# Editing a nanobody against transcription elongation factor GreAB

Target, GreAB from Verrucomicrobiota: MDKTPLRRAIIGQLQADLDVQTRAALMAREEATHDESRATSKYETHGQEAAYLAGSQAKLAVEIQESIALWNSLPLPDFAPDGVIDIGALVALESRPGRTVWYLLAPRSGGITVGLDGREITLITPQSPLGRQLHGRRIGAVVTLPGRTGAQPHRVTMIE

Starting nanobody, numbered sequentially like the target: QVKLEESGGGLVQAGGSLRLSCAASERTFSSYNIAWFRQAPGAEREFVAVILWIGGRTYYADSVKGRFTISRDNAKVTVYLQMNNLKREDTAVYFCAVSKNVLFLGGAGKGTYWGQGTQVTVSS

Backbone model:
């Protein structure tokens, strides 16, 4: 399939996340600066906490920027239906007839979910429990996902 | 090693405009966030505006929104701060900075570099 719309959806979600984290980081920096002029113990913890939060959010923003750069250049090849699941593979898993879940095997950004053509696609990495089960497998493979009553078997029904 | 060359500061009447420039290398343009900060006498350095290296998104301090615009010119490898409707409280030394992080924390060991600053003075 043409994966240009999928790439665009992923980058769009990452850009929205970057905006949230960047605004939060800048806001926390401004709060920490104002609190430094208050020289009482009552307010020292508040300023220190704001500075800590700003640093944490700045780190998240850097990680998101690096992810966007990756997704801009990451090859997303087409896979043959009888191919081996590898980075860039869009994979359908079925637990029962009519109950299909979609995953994209990706080097970063695990846990992000995007919508495309009526499908909800969740990104997973090869290092995740599900990613380790899928990497190197083919159509017909059985893998397990967590369910309400324990691990639920799912079969690979499509690779794109 | 990152080199930053600032220009465009000066004396301007209230209500006037100035454009600050910060020239940088192509590598800095492609891999660092670029920002303007300012510092008035006796005050702490405060954030003014930033343009992110990926996606070109821009963010502004509340005190300058709607009056200041940060932009980049890839052909000239230059970042600008267009300052309109200047007020007395905009009087400060303006610093161009580049950083790997969006808060411009740390020094060269953390990928943050500062220019020498350019004076902007707004008179009545």
């Amino acid at each position: 399939m043409d994966k240009t719309p999928l790439r665009r959806a992923i980058i769009g979600q990452l850009q929205a996340d970057l905006d949230v984290q960047t605004r939060a980081a800048l806001m926390a920096r401004e709060e920490a600066t104002h609190d430094e002029s208050r020289a009482t113990s009552k307010y020292e913890t508040h300023g220190q906490e704001a500075a800590y939060l700003a640093g944490s959010q700045a780190k998240l923003a850097v990680e998101i920027q690096e992810s966007i750069a990756l997704w801009n250049s990451l090859p997303l090849p087409d896979f043959a239906p009888d191919g081996v699941i590898d980075i860039g593979a869009l994979v359908a898993l079925e637990s029962r007839p009519g109950r299909t879940v979609w995953y994209l095997l990706a080097p970063r950004s695990g846990g992000i979910t995007v919508g495309l053509d009526g499908r909800e696609i969740t990104l997973i990495t090869p290092q995740s429990p599900l990613g380790r089960q899928l990497h190197g497998r083919r159509i017909g493979a059985v893998v397990t996902l967590p369910g309400r009553t324990g691990a639920q078997p799912h079969r690979v029904t499509m690779i794109e | 090693q990152v080199k930053l060359e600032e220009s465009g500061g000066g004396l301007v009447q209230a209500g006037g405009s100035l454009r600050l420039s910060c020239a940088a290398s192509e590598r800095t343009f492609s891999s660092y966030n670029i920002a303007w900060f300012r510092q008035a006498p006796g005050a702490e350095r405060e954030f003014v505006a930033v343009i992110l290296w990926i996606g070109g998104r821009t963010y502004y301090a509340d005190s300058v929104k709607g009056r200041f615009t940060i932009s980049r010119d890839n052909a000239k490898v230059t970042v600008y701060l267009q300052m309109n409707n200047l007020k007395r409280e905009d009087t400060a030394v303006y610093f161009c900075a580049v950083s790997k992080n969006v808060l411009f924390l740390g020094g060269a060991g953390k990928g943050t570099y500062w220019g020498q600053g350019t004076q902007v003075t707004v008179s009545s």

All structures and binding outcomes here are predicted by computer, not measured.

## The CDR3 and CDR2 contacts

The first step changes V to I at position 102, in the binder's CDR3. Carrying this edit, the modelled complex appears about as stable as the baseline, the best design so far. Valine rests against target T22, A58 and A61, while isoleucine keeps T22 and A58. The extra carbon finds no new partner, and valine stays.

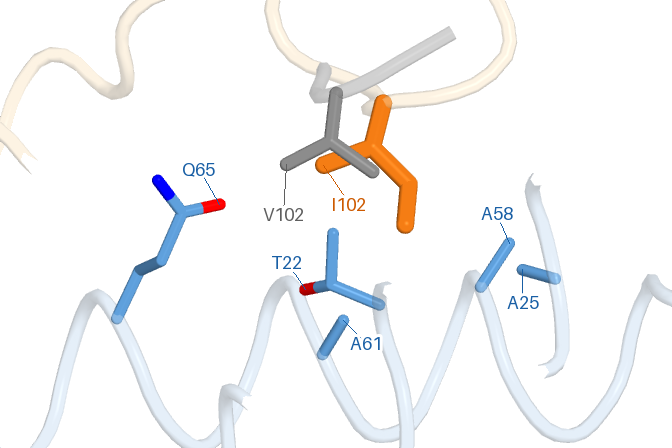
V to I at binder position 102 near target T22, A58 and A61, with the old side chain gray, the new one orange and target residues blue. Each close-up shows one of several predicted models, with close polar atoms joined by dashes; the discussion ignores those that don't recur across predictions.

Next comes I to Y at position 54, in CDR2. The likely effect is that binding gets much weaker. Isoleucine lies against target Q65, I68 and A69, but the tyrosine variant cannot be placed reliably. A large ring may not fit against this stretch of helix, and the edit is dropped.

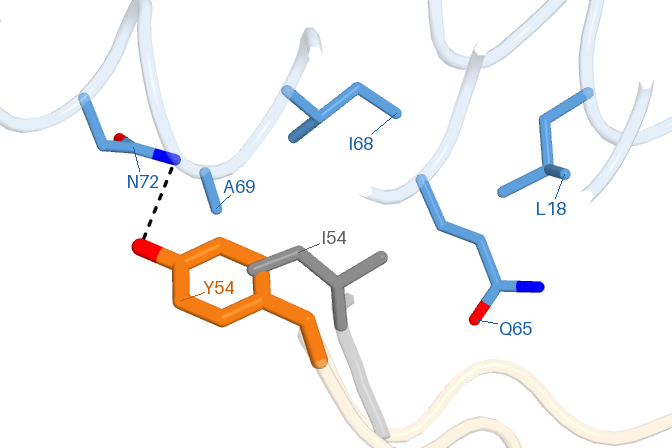
I to Y at binder position 54, near target Q65, I68 and A69.

Changing Y to I at position 59, also in CDR2, is a large predicted loss for binding. Tyrosine hydrogen-bonds to target D19 and spreads across D19, T22, R23 and L26. With isoleucine, which has neither ring nor hydroxyl, no dependable arrangement emerges. Tyrosine stays.

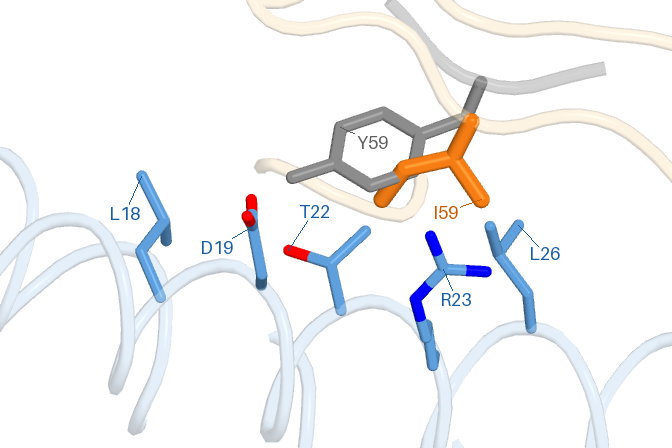
Y to I at binder position 59, near target D19, T22, R23 and L26.

The next step combines V to K at position 50 and I to T at position 54, in CDR2, with L to Y at position 105, in CDR3. It yields a binder predicted to grip the target far less firmly, in an uncertain position. In the baseline, binder V50 grazes target L26 and binder L105 grazes target R29, while binder I54 covers target Q65, I68 and A69. A charge beside a leucine, a more polar position 54 or a bulkier position 105 could each be responsible. None is kept.

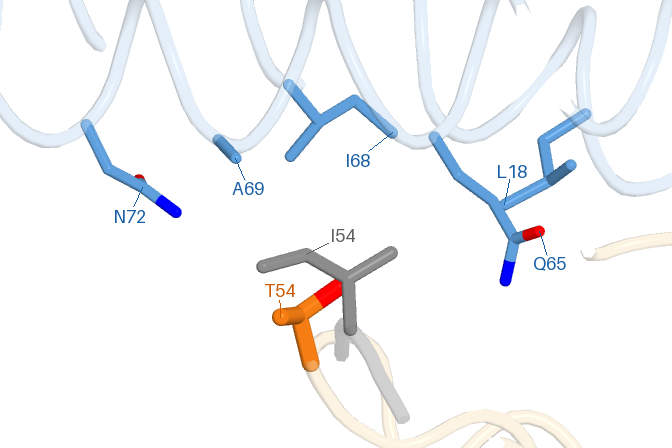
I to T at binder position 54, laid onto the baseline pose near target Q65, I68 and A69.

## Around position 101 and the neighboring loop

Now take N to D at position 101, in CDR3. Set against the baseline, this variant is predicted to bind tighter. Asparagine brushes target V62, and aspartate brushes both A58 and V62. Elsewhere, binder E44 is no longer close to the like-charged target E36, and binder V102 loses contact with target T22. A small shift that eases repulsion might explain the gain, since the aspartate itself forms no salt bridge. D101 joins the baseline.

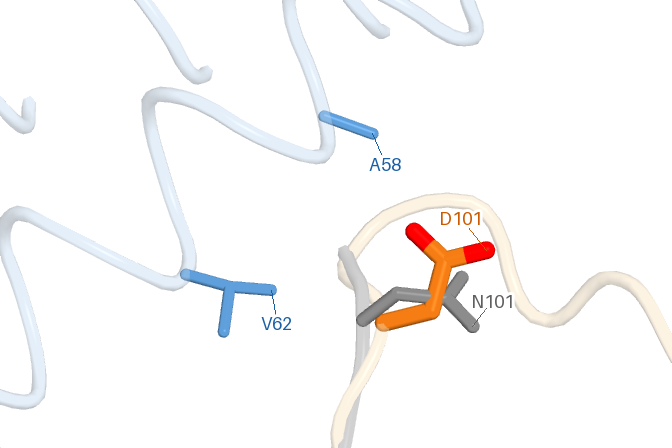
N to D at binder position 101, near target A58 and V62.

The following step makes L to M at position 52 and R to H at position 57, in CDR2, plus K to V at position 100, in CDR3. The combination is worth a look because it is predicted to impair binding severely. In the baseline, binder L52 meets target L18, binder R57 forms a salt bridge with target D19, and binder K100 skims target V62 and Q65. The variant has no trustworthy placement, and the blame cannot be assigned to any one edit. All are discarded.

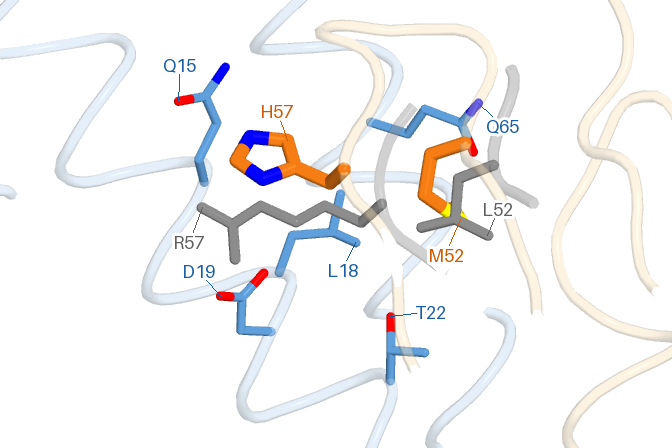
R to H at binder position 57 and L to M at position 52, near target Q15, L18 and D19.

With G to I at position 106, in CDR3, the modelled complex appears far less stable than the baseline. Glycine has no lasting contact with the target, yet replacing it leaves the binder without a reliable position. The loop may need glycine's flexibility or small size, so glycine stays.

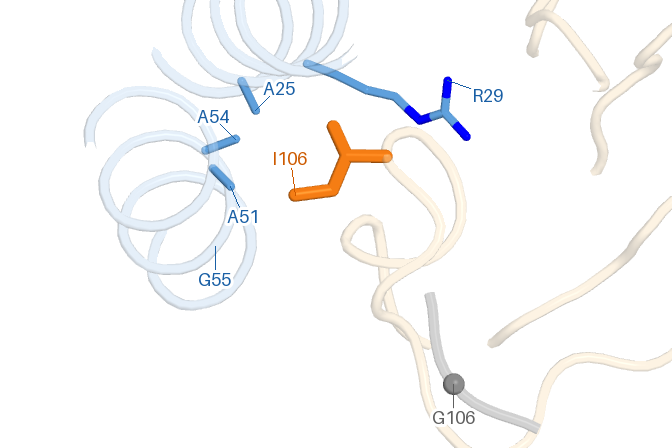
G to I at binder position 106, laid onto the baseline pose near target A25, R29 and A54.

The likely effect of R to K at position 57, in CDR2, is that binding gets stronger. Arginine forms a salt bridge with target D19, whereas lysine keeps the positive charge but holds no steady contact. The contacts do not explain the gain, though they suggest that this bridge is dispensable. K57 is carried forward.

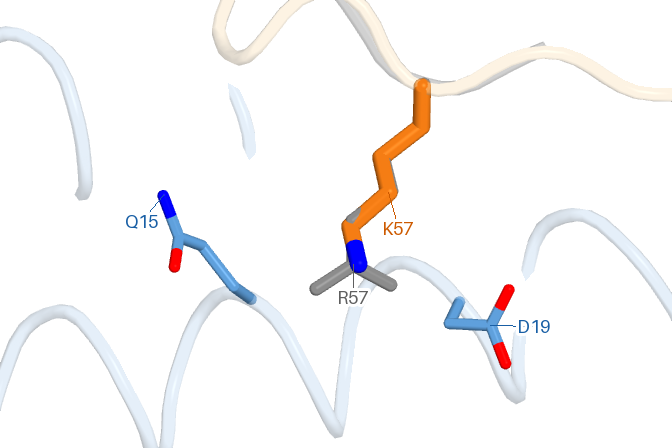
R to K at binder position 57, near target Q15 and D19.

Reverting D to N at position 101 is a predicted loss for binding. The light touch on target A58 disappears, leaving only V62. The preference for aspartate thus holds with either arginine or lysine at binder position 57, and D101 stays.

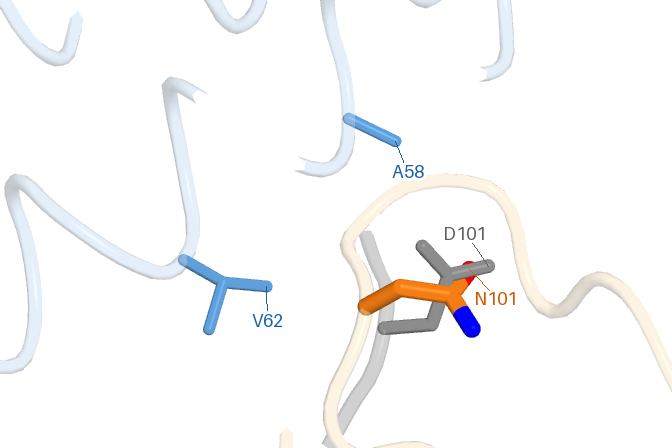
D to N at binder position 101, near target A58 and V62.

## Side chains facing the target's helices

Changing I to V at position 54 yields a binder predicted to grip the target about as firmly as the baseline. Valine retains target Q65 and I68 but lets go of A69. Together with the tyrosine result, this suggests that a compact, branched hydrophobic side chain is enough here. The baseline keeps isoleucine.

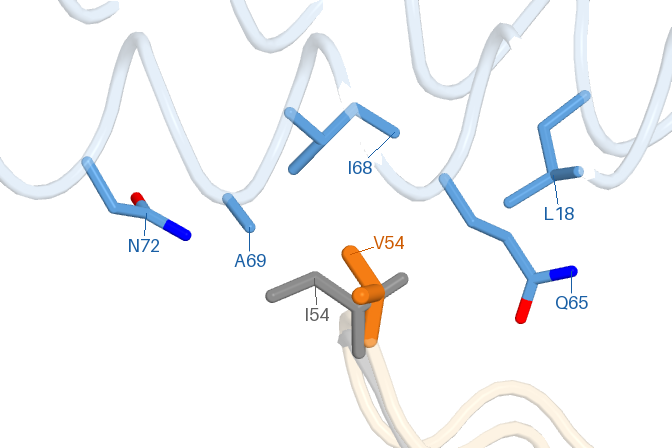
I to V at binder position 54, near target Q65, I68 and A69.

Then comes Y to F at position 59. Between this variant and the baseline, the variant is predicted to bind far more weakly. The ring still covers target D19, T22, R23 and L26, but without the hydroxyl the hydrogen bond to D19 is gone. The backbone of binder L103 also loses its hydrogen bond to target R29. The hydroxyl may therefore help seat the whole binder, and tyrosine stays.

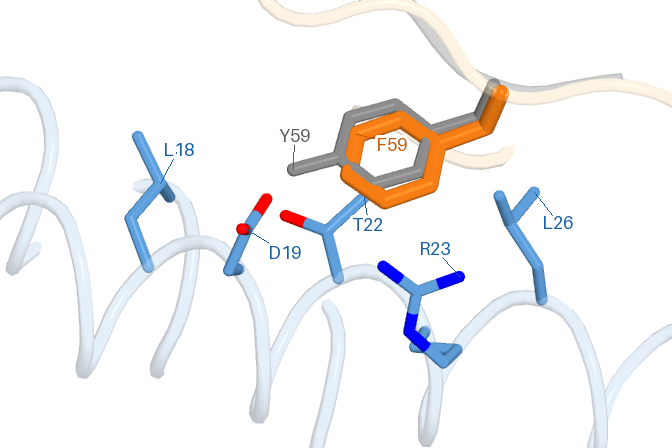
Y to F at binder position 59, near target D19, T22, R23 and L26.

G to I at position 106, now on the baseline containing K57, is worth a look because it is again predicted to impair binding badly. As before, a glycine with no steady target contact gives way to a bulky residue, and the placement becomes uncertain. The repeat supports a role in loop shape, and the edit is rejected.

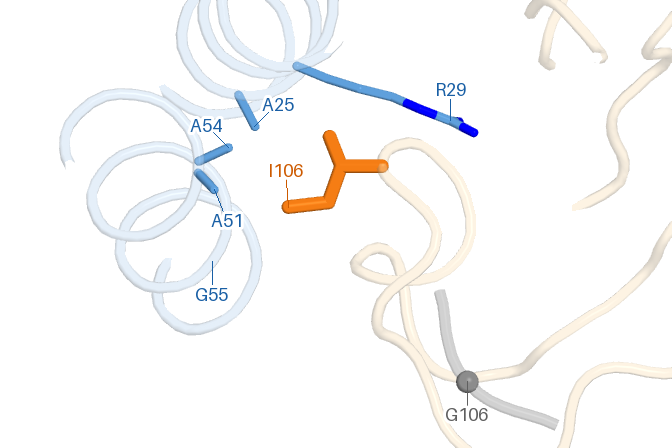
G to I at binder position 106, overlaid on the baseline pose near target A25, R29 and A54.

Carrying W to T at position 53, in CDR2, the modelled complex appears much less stable. Tryptophan hydrogen-bonds to target Q65 and lies against Q65 and A69. Threonine can also hydrogen-bond, but probably lacks the reach and surface, and its variant finds no convincing fit. Tryptophan stays.

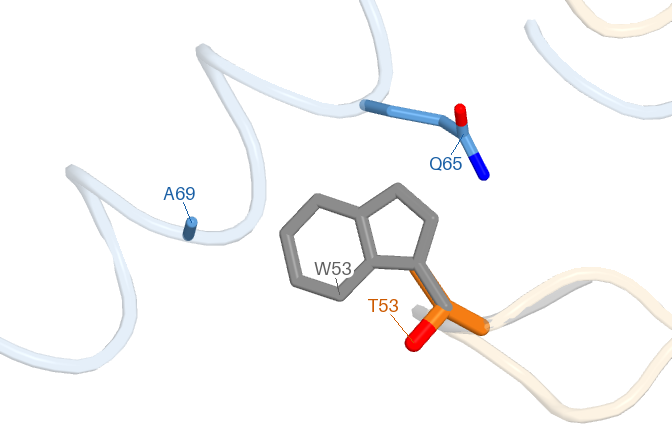
W to T at binder position 53, near target Q65 and A69.

The likely effect of W to P at position 53 is that binding gets much weaker. Proline offers no donor for target Q65, has far less surface for A69 and constrains the backbone. This variant cannot be placed reliably either, which points to the large indole ring as the feature to preserve. The edit is dropped.

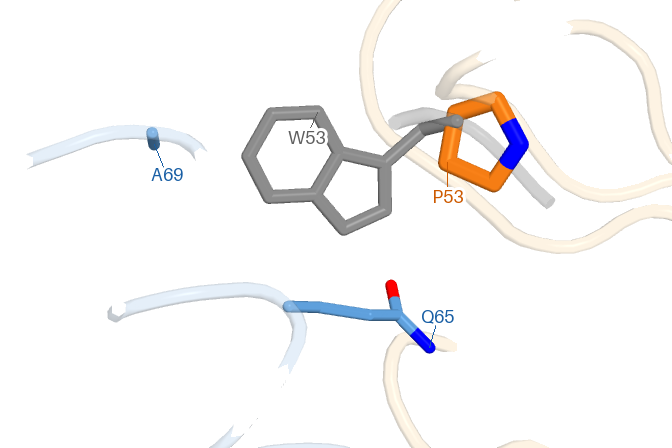
W to P at binder position 53, near target Q65 and A69.

## The interface rim and CDR2

Changing T to I at position 112, in CDR3, is a predicted loss for binding. Neither residue makes steady contact with the target, so the contacts offer no explanation. An indirect effect on the loop is possible, and threonine stays.

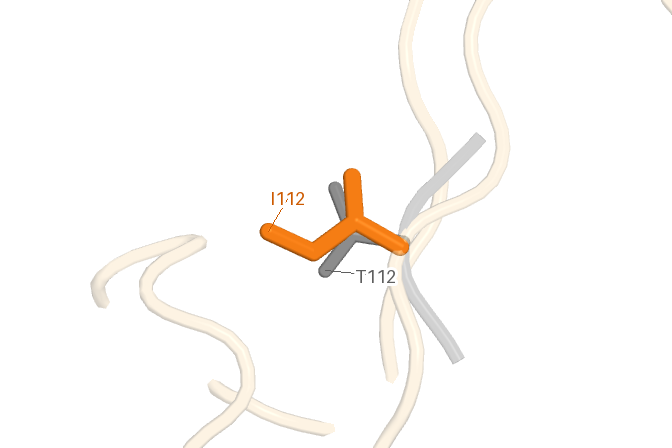
T to I at binder position 112, with no target residue close enough to be drawn.

Changing Y to R at position 59 yields a binder predicted to grip the target far less firmly. Arginine could in principle pair with target D19, but it gives up the ring over T22, R23 and L26 and brings a positive charge toward R23. No reliable arrangement results. With isoleucine and phenylalanine also faring poorly, the site seems to need both ring and hydroxyl, and tyrosine remains.

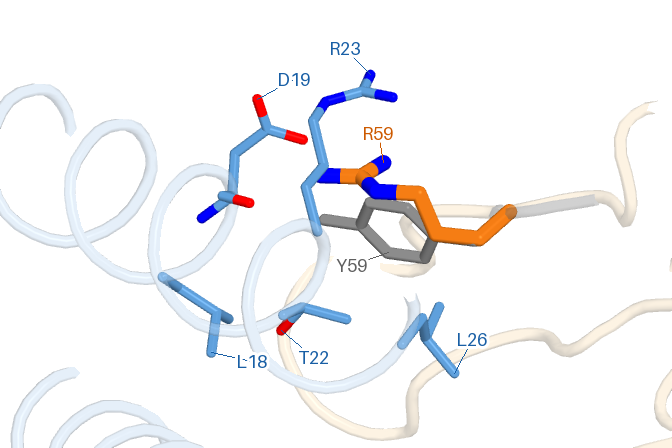
Y to R at binder position 59, laid onto the baseline pose near target D19, T22, R23 and L26.

The next step joins S to T at position 31, in CDR1, with I to V at position 54 and G to N at position 55, in CDR2. Compared with the baseline, the variant is predicted to bind tighter. Binder position 31 has no steady target contact before or after, and binder V54 here keeps target Q65, I68 and A69. Binder N55 lightly touches target Q15 and L18, which glycine did not. Valine alone was about neutral, so the gain presumably involves the other edits or the combination, but neither is isolated. All three enter the baseline.

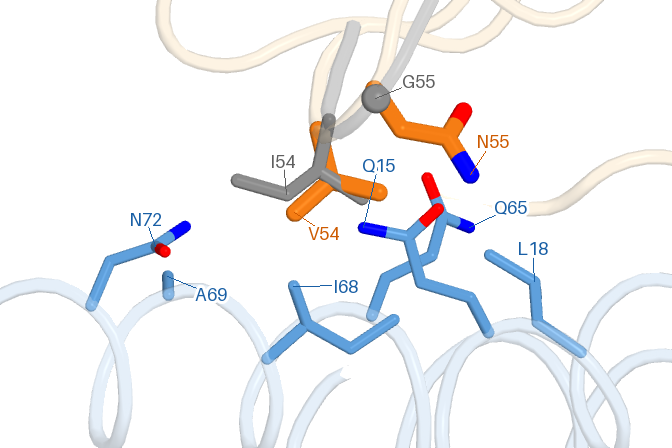
I to V at binder position 54 and G to N at position 55, near target Q15, L18, Q65, I68 and A69.

L to A at position 52 is worth a look because it is predicted to impair binding greatly. Leucine makes a hydrophobic contact with target L18, and the alanine variant has no dependable placement. A lone methyl group is probably too short to reach, so leucine stays.

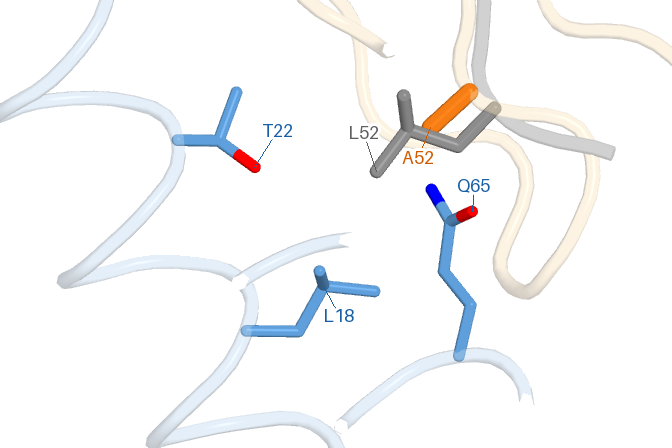
L to A at binder position 52, near target L18, T22 and Q65.

## What the target asks of a binder

The best design overall carries T31, V54, N55, K57 and D101. It is predicted to bind far better than the starting nanobody, although its modelled interface is only moderately certain.

Final nanobody: QVKLEESGGGLVQAGGSLRLSCAASERTFSTYNIAWFRQAPGAEREFVAVILWVNGKTYYADSVKGRFTISRDNAKVTVYLQMNNLKREDTAVYFCAVSKDVLFLGGAGKGTYWGQGTQVTVSS

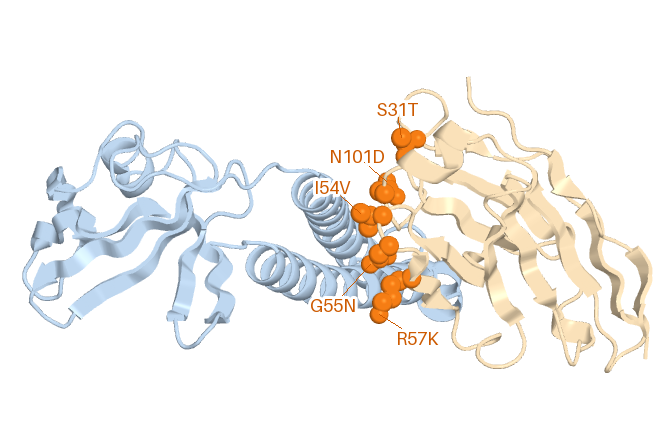
The final complex, with the target pale blue, the binder pale orange and side chains that differ from the start as orange spheres.

The predictions favor a binder that covers the target's helices with hydrophobic side chains, secured by well-placed hydrogen bonds. In CDR2, that means leucine at position 52 against target L18, tryptophan at 53 against target Q65 and A69, and valine or isoleucine at 54 beside target I68. Position 59 calls for tyrosine, with its ring on the helix and its hydroxyl on target D19. Lysine is preferred to arginine at 57.

In CDR3, the predictions favor aspartate over asparagine at 101, valine or isoleucine at 102 facing target A58, and glycine at 106. Binder L103 lies across target A25, L26, R29, A54 and A58, with a backbone hydrogen bond to R29. From the framework, binder F37 meets target R29, binder F47 meets target L26, and binder E44 forms a salt bridge with target R38. L103 and these framework residues were never edited, so their importance is inferred from contacts alone.

The predictions argue against shrinking binder L52 or W53, replacing Y59, putting a large ring at 54, or placing isoleucine at 106 or 112, even though neither of those two positions holds a steady contact with the target.